Side-chain replacements in a minibinder for a Pseudomonas DUF6916 protein

The target is a DUF6916 domain-containing protein from Pseudomonas, or possibly one domain of it. The site considered here is a set of beta strands and their neighboring loops.

Target sequence: MDSMPSFALLSAAVGQPFHLWLSPEQVLAIELIGVEEGIAMTPRHCCYHAHFALPLPYSLPQEVYRVGRPGEDGWALLLTPGMPTSDGRHVLQAVFHTDRPA

Starting binder, a helical miniprotein of 92 residues: DPALMNLAAQIVLSSGGQLARGGFPESVIKNRVKKQLKLQFPGKSDSALDIYADIVMDLLRSWRTAKRKGDKKKMRETQKKIYRFNIEIKNQ

Here is the predicted structure of the unmutated complex.
């Protein structure tokens, strides 16, 4: 199965565009606007979540979407709605809880 | 169980976060929890998933209280309770 993006990869990519597939033939450009650590269940795990802003006027429901960097296949991510940005863009959040790198 | 650890984290950080910030009716947040549970437990009936979502909503309210107090230990303990509940669902 495809590896999920690491905390380091996502943290370095804040402010950069990502692609969200609305269908196999339709891609929406979205922006990674933040990455935050969450509370891991054990010391051997890490937990983080990424926030993606959709361009106006897009609003999408909670669903599994394919998301990736431009030119990449991406990952199947469950995205859940969050509070809009100050400029009114809809936000979707992905949560990761993975083994801590060695 | 890594899948169920992910589910607990997803429920807490997405739906718990929505509950703590406000701006969504609790019925909307419950439906989102129910959809998250349905993805992991597609064989459970709708009426069972509805009951499970109510139980999870109670735990998320406890998590919200802990978050508002800055009590990270209680926040982690409540996330662990959601994880243990999801294990109970799996074992039914």

All structures here are models, so every effect on binding is computed rather than measured. Each mutant is made from the best design so far and compared with it.

What happens with R21K/L39R, which changes the binder's helices 1 and 2? Computed binding goes down. One replacement keeps a positive charge and the other adds one in place of a hydrophobic side chain. Neither this mutant nor the starting design can be placed reliably on the target, so contacts cannot explain the loss.

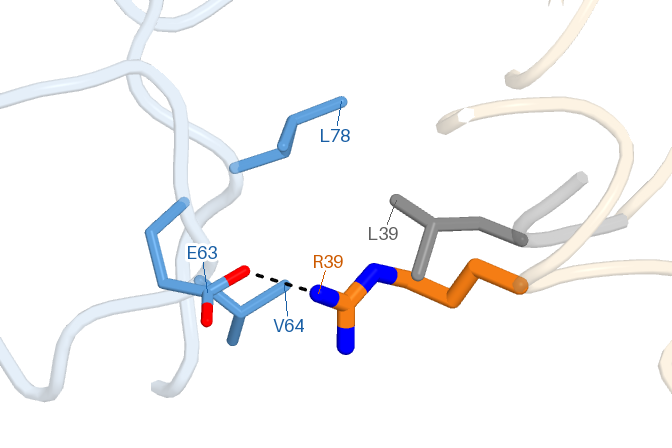
L39R near target E63, V64 and L78, with the old side chain gray, the new one orange and the target's residues blue. These views use one predicted model apiece and draw its polar contacts as dashes; some don't hold up in repeat predictions, and the text doesn't count them.

How does M5S/R32L, in the same two helices, compare with the start? It lowers computed binding. Position 5 gives up a long nonpolar side chain and position 32 loses a charge, but their effects cannot be separated, and the binder's placement remains uncertain.

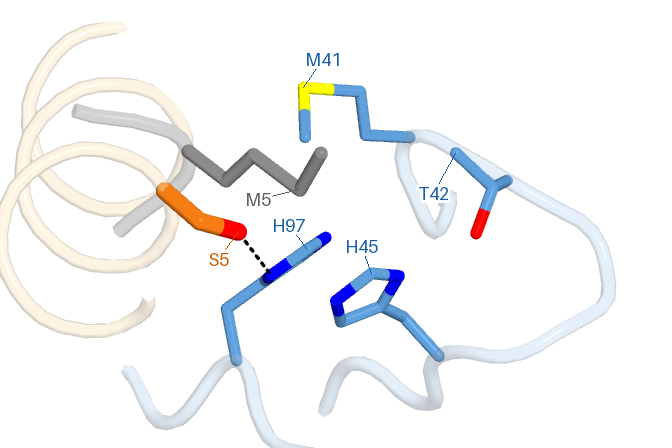
M5S beside target M41, T42, H45 and H97.

What does Q18K do in helix 1? Computed binding falls. A neutral amide becomes a longer, positively charged side chain, though there is no dependable model of the complex to show what that charge meets.

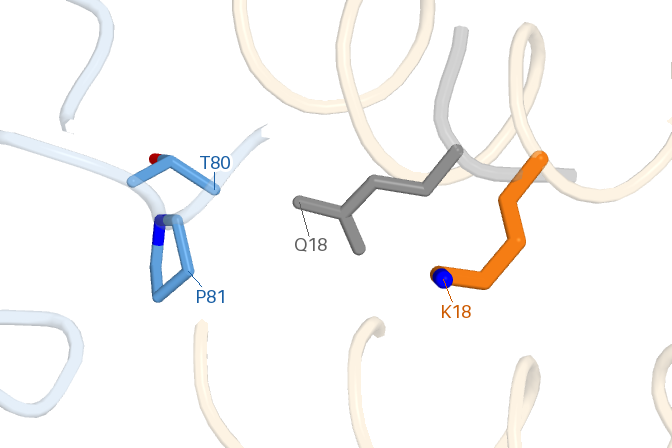
Q18K with target T80 and P81.

What about M5N, near the beginning of that helix? This also takes computed binding down. Asparagine is shorter and more polar than methionine and generally less suited to a helix. Any of these differences could matter, but with the pose unresolved they are only possibilities.

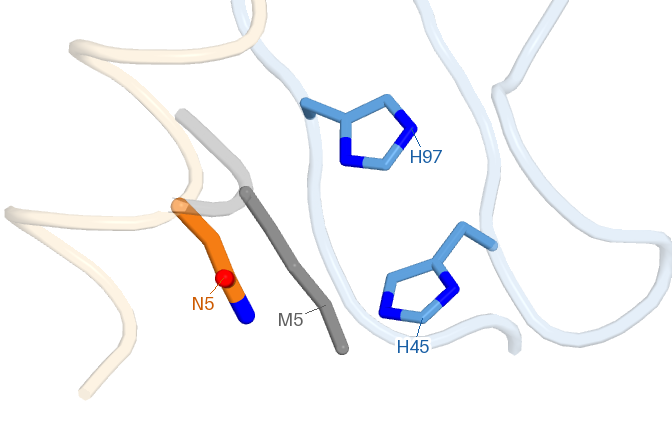
M5N near target H45 and H97, with the old binder laid onto the new pose.

How does helix 2 respond to the acidic pair Q36E/L39D? Computed binding drops, again without a trustworthy pose. Both mutants that put a charge at binder position 39 fare worse, which may reflect a preference for leucine, although each carries another replacement.

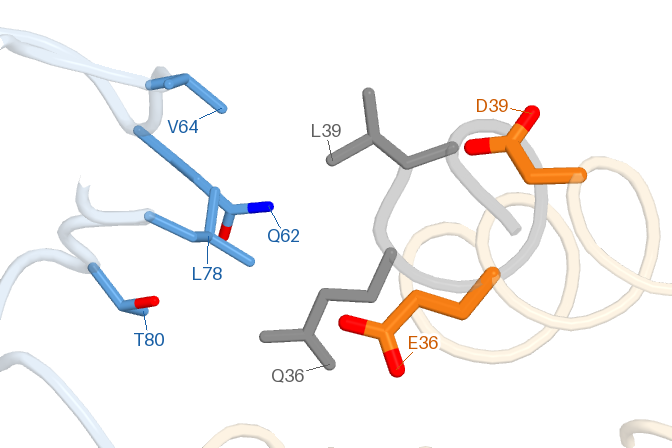
Q36E/L39D with target Q62, V64, L78 and T80.

What follows from S14E in helix 1? Computed binding declines, and the starting design is still the best design so far. Glutamate adds both bulk and charge, and the modeled complex is too uncertain to say which matters.

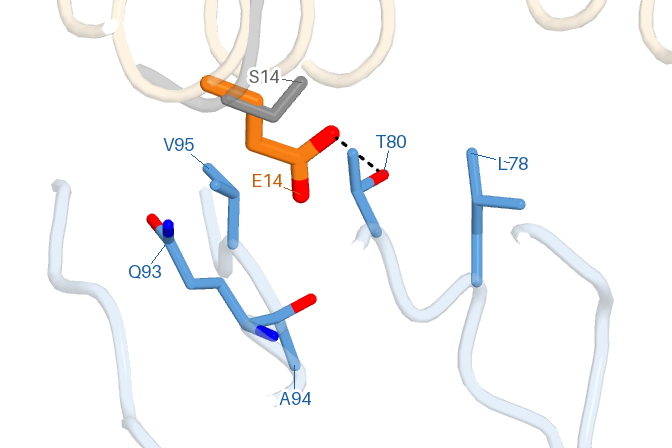
S14E among target L78, T80, Q93 and V95.

What is the effect of L13Y, one residue earlier? Computed binding goes up sharply, and the binder now has a well-defined pose. The tyrosine lies against target G38, C47, H49 and V95 and forms a hydrogen bond to the backbone of target I39, while its own backbone bonds to target Q93.

Tyrosine probably suits this spot because its broad ring can cover the strand surface while its hydroxyl reaches a polar partner in the adjoining loop. Leucine has neither feature. L13Y is carried forward.

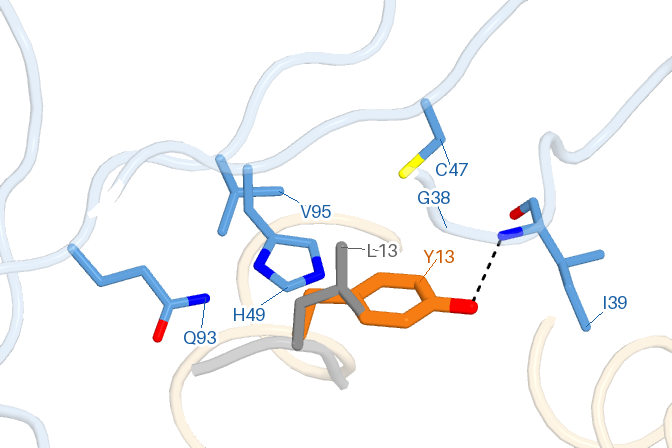
L13Y with target G38, I39, C47, H49, Q93 and V95.

With Y13 in place, how does S14H fare? Computed binding goes down. Serine rests only on target T80, whereas histidine touches L78, L79, T80, A94 and V95 and hydrogen bonds to T80 and the L78 backbone. Meanwhile, binder L39 loses its contact with target L78. The ring may be wedging into a space suited to something smaller, gaining contacts at a neighbor's expense. Serine stays.

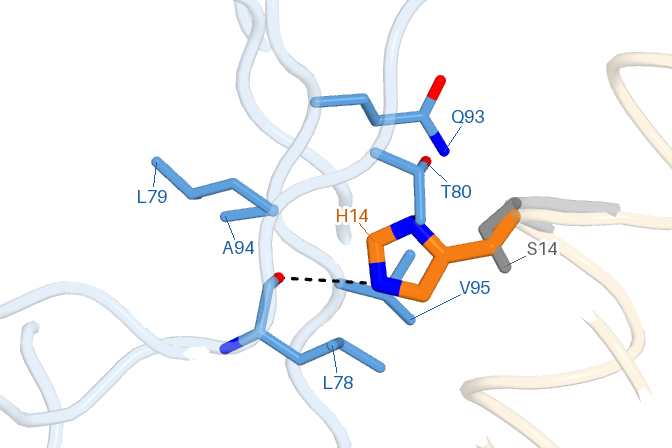
S14H beside target L78, L79, T80, A94 and V95.

What comes of shortening a helix 1 amide with Q18N? Computed binding rises. Asparagine keeps glutamine's hydrogen bond to the backbone of target P81 and adds one to target Q93. Binder R21 also bonds to Q93, while the Y13 backbone lets go of it and binder F24 leaves target P81.

The shorter amide seems better placed to bridge the loop holding P81 and the strand holding Q93. The best design so far becomes L13Y/Q18N.

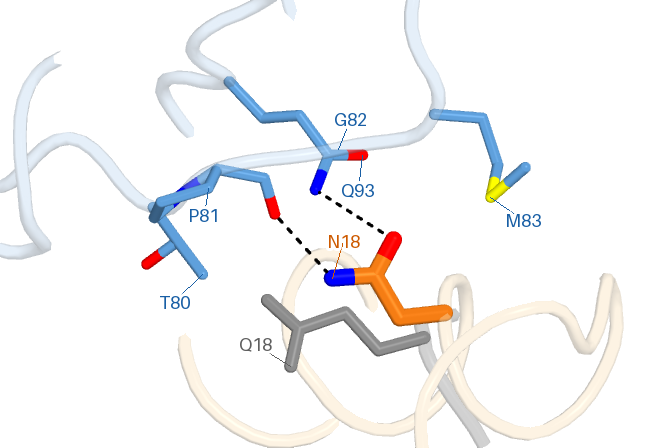
Q18N with target T80, P81, G82, M83 and Q93.

What does M5H/R76L, in helices 1 and 4, do to this design? It brings computed binding down. Methionine lies against target M41, H45 and H97, and histidine keeps M41 and H97 but loses H45. Leucine retains arginine's contact with target I39 and adds M41, which binder K80 and Y83 now touch too.

The flexible methionine may fit its patch better, consistent with the earlier losses at position 5, but R76L could share the responsibility. Neither is kept.

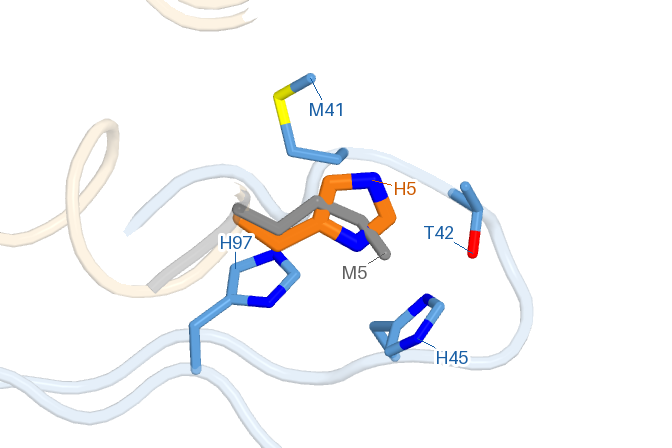
M5H near target M41, T42, H45 and H97.

What if position 18 takes a ring, as in N18H? Computed binding falls steeply. Histidine still bonds to the backbone of target P81 and now touches G82, but both it and binder R21 lack the former bonds to target Q93. Other contacts appear, from the binder's Y13 backbone to Q93, R76 to the target A40 backbone and Y83 to target M41, without making up the difference. Bridging P81 and Q93 with a compact side chain looks more valuable.

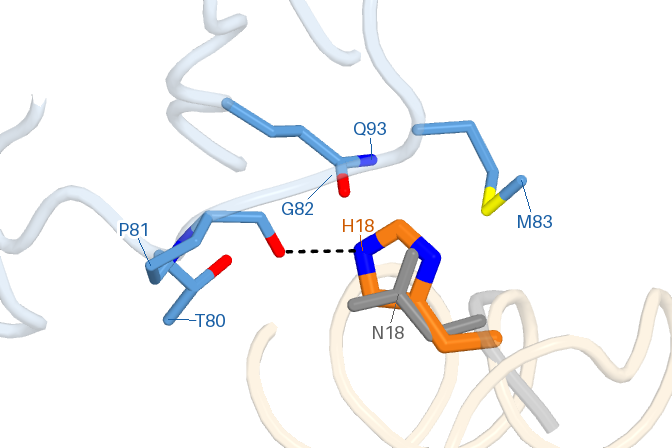
N18H with target P81, G82 and Q93.

How does Q10W, in the middle of helix 1, turn out? There is a large drop in computed binding. Tryptophan keeps glutamine's contacts with target L78 and V95, reaches Q62 and hydrogen bonds to T80. Binder N6 and R76 gain contacts as well, but binder Q79 loses its bond to the backbone of target I39. Changes as far away as helix 4 suggest that the bulky ring alters how the whole binder sits, so Q10 stays.

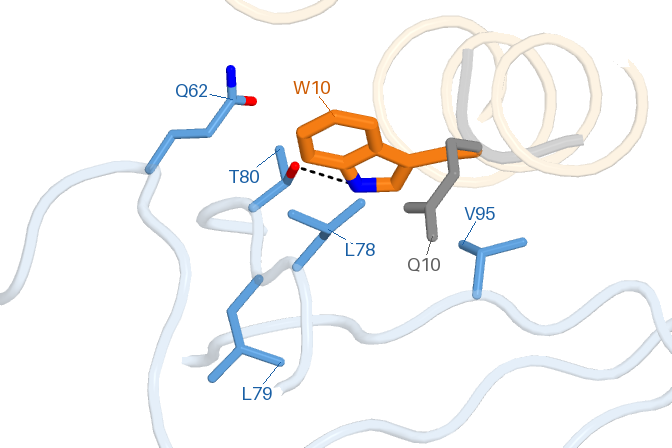
Q10W among target Q62, L78, T80 and V95.

What does tyrosine do at position 18, in N18Y? It sends computed binding far down. The ring leans on target G82 and M83, but asparagine's hydrogen bonds to P81 and Q93 are gone. So are binder R21's bond to Q93 and binder Q79's contact with target M41, while Y13, R76 and Y83 make the same gains as with histidine. Ring packing appears to be a poor substitute for the short polar bridge, and N18 is retained.

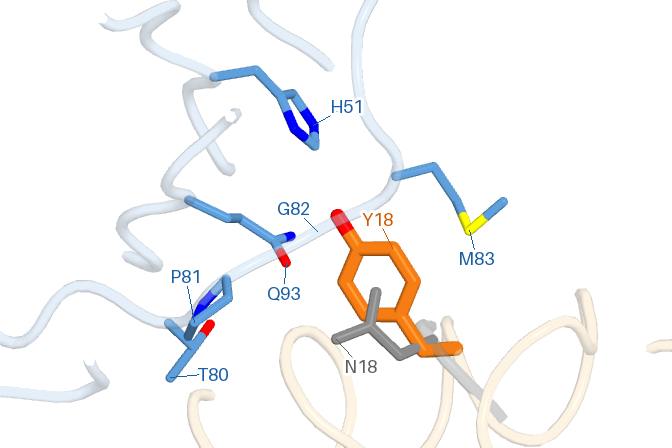
N18Y near target P81, G82, M83 and Q93.

What results from N6Q/G23Y, which changes helix 1 and the loop after it? Computed binding goes up. Asparagine only grazes target H97, whereas the longer glutamine hydrogen bonds to the backbone of V95 and H97. Glycine has slight contact with target M83, and tyrosine instead settles against P84. Elsewhere, binder Q10 bonds to the target L78 backbone, Q36 bonds to target Q62, and F24 returns to target P81.

Extra reach toward the strand and an aromatic ring against proline are both plausible benefits, and this mutant cannot separate them. Both replacements join L13Y/Q18N in the best design so far.

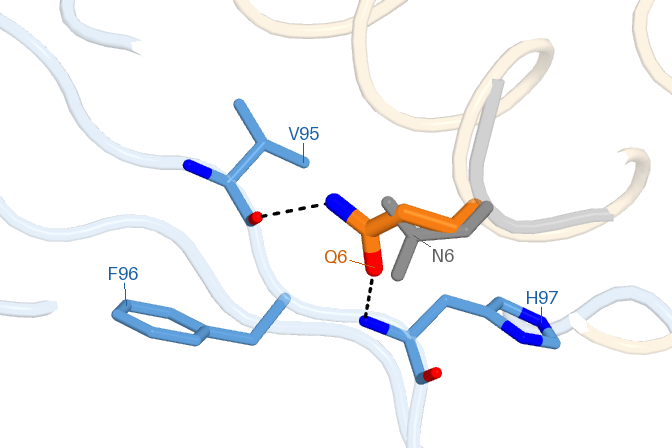
N6Q alongside target V95, F96 and H97.

What happens when Q6L makes that position nonpolar? Computed binding is about the same. Leucine trades the hydrogen bonds to target V95 and H97 for contact with F96, and binder A8 meets target M41. The bonds just gained by binder Q10 and Q36 disappear.

Hydrophobic packing may offset the lost bonds, or those bonds may contribute little. Glutamine is kept, though it does not appear essential.

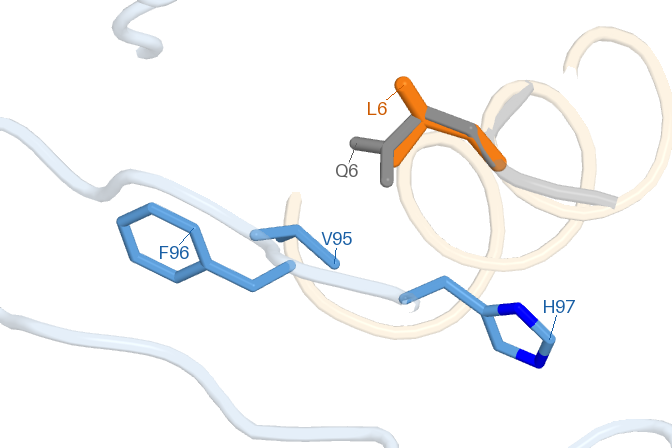
Q6L alongside target V95, F96 and H97.

How does R76K in helix 4 compare? Computed binding holds roughly steady. Both side chains rest against target I39, and both offer a long hydrocarbon stem ending in a positive charge. Arginine's particular head group seems unnecessary here, but with no clear gain from lysine, R76 remains.

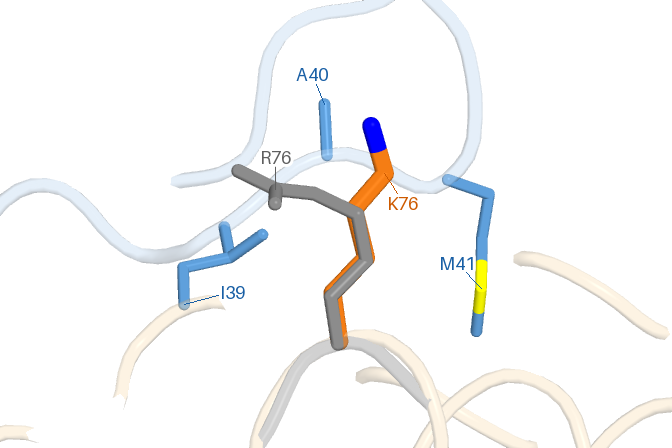
R76K with target I39, A40 and M41.

What does K35L change in helix 2? It leaves computed binding essentially level. Lysine and leucine each just brush target Q62, and a new hydrogen bond from binder Q36 to target T80 brings no evident benefit. Position 35 probably lies too near the edge of the interface for this replacement to matter, and it is not kept.

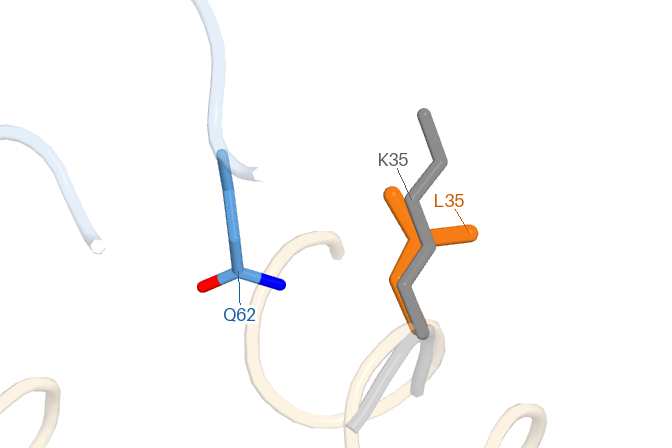
K35L near target Q62.

What is the result of S14W, next to the binder's Y13? Computed binding goes down a long way. Where serine touches only target T80, tryptophan spreads over L78, T80, Q93 and V95 and bonds to the Q93 backbone. Binder Q10 loses its packing and hydrogen bond with target L78, and binder R32 exchanges its bond to target Q62 for one to the P81 backbone.

As with histidine, a ring here takes up contact with L78 while another binder residue loses it. Crowding is the likely cause, and would fit the glutamate result too. Serine stays.

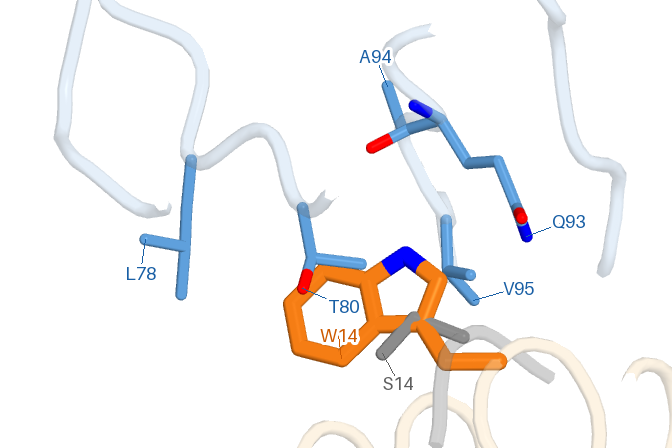
S14W among target L78, T80, Q93, A94 and V95.

How does M75Q in helix 4 fare? Computed binding hardly moves. Glutamine is similar in length to methionine and lies against target I39 as methionine does, which suggests that this contact does not require a fully nonpolar side chain. The design keeps M75.

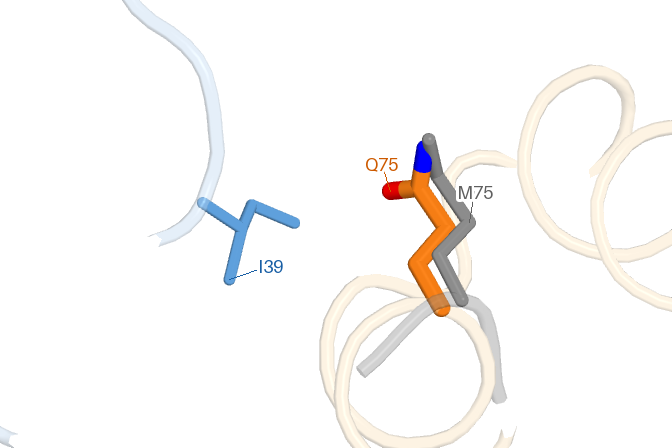
M75Q beside target I39.

The best design overall is N6Q/L13Y/Q18N/G23Y, with computed binding far above that of the start and a confidently predicted interface.

Its sequence: DPALMQLAAQIVYSSGGNLARGYFPESVIKNRVKKQLKLQFPGKSDSALDIYADIVMDLLRSWRTAKRKGDKKKMRETQKKIYRFNIEIKNQ

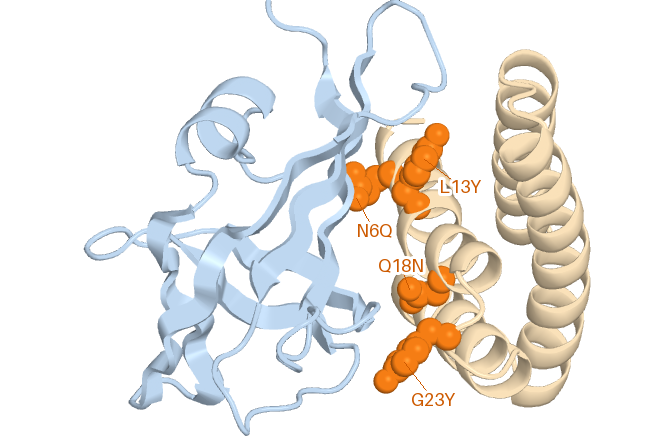
The whole final complex, with the target pale blue, the binder pale orange and the side chains that differ from the start shown as orange spheres.

The predictions favor a binder that lays helix 1 against the target's strands, with tyrosine at position 13 to cover target G38, C47, H49 and V95 and bond to the I39 backbone. At position 18 they favor asparagine, a short amide that links target P81 and Q93. Position 14 does best as a small serine over target T80, position 10 as glutamine against L78 and V95, and position 5 as methionine among M41, T42, H45 and H97. Glutamine at 6 and tyrosine at 23 are favored as a pair, with leucine serving about as well at 6.

Helices 2 and 4 support this core, with binder R32 and Q36 meeting target Q62, binder L39 on target L78, and helix 4 gathered around target I39. Binder positions 35, 75 and 76 tolerate the single replacements tried. The predictions argue against rings at 10, 14 and 18 and, less firmly, against polar residues at 5 or a charge at 14, 18 or 39. On this surface, added bulk can make new contacts and still lower computed binding, apparently by disturbing the fit of the residues around it.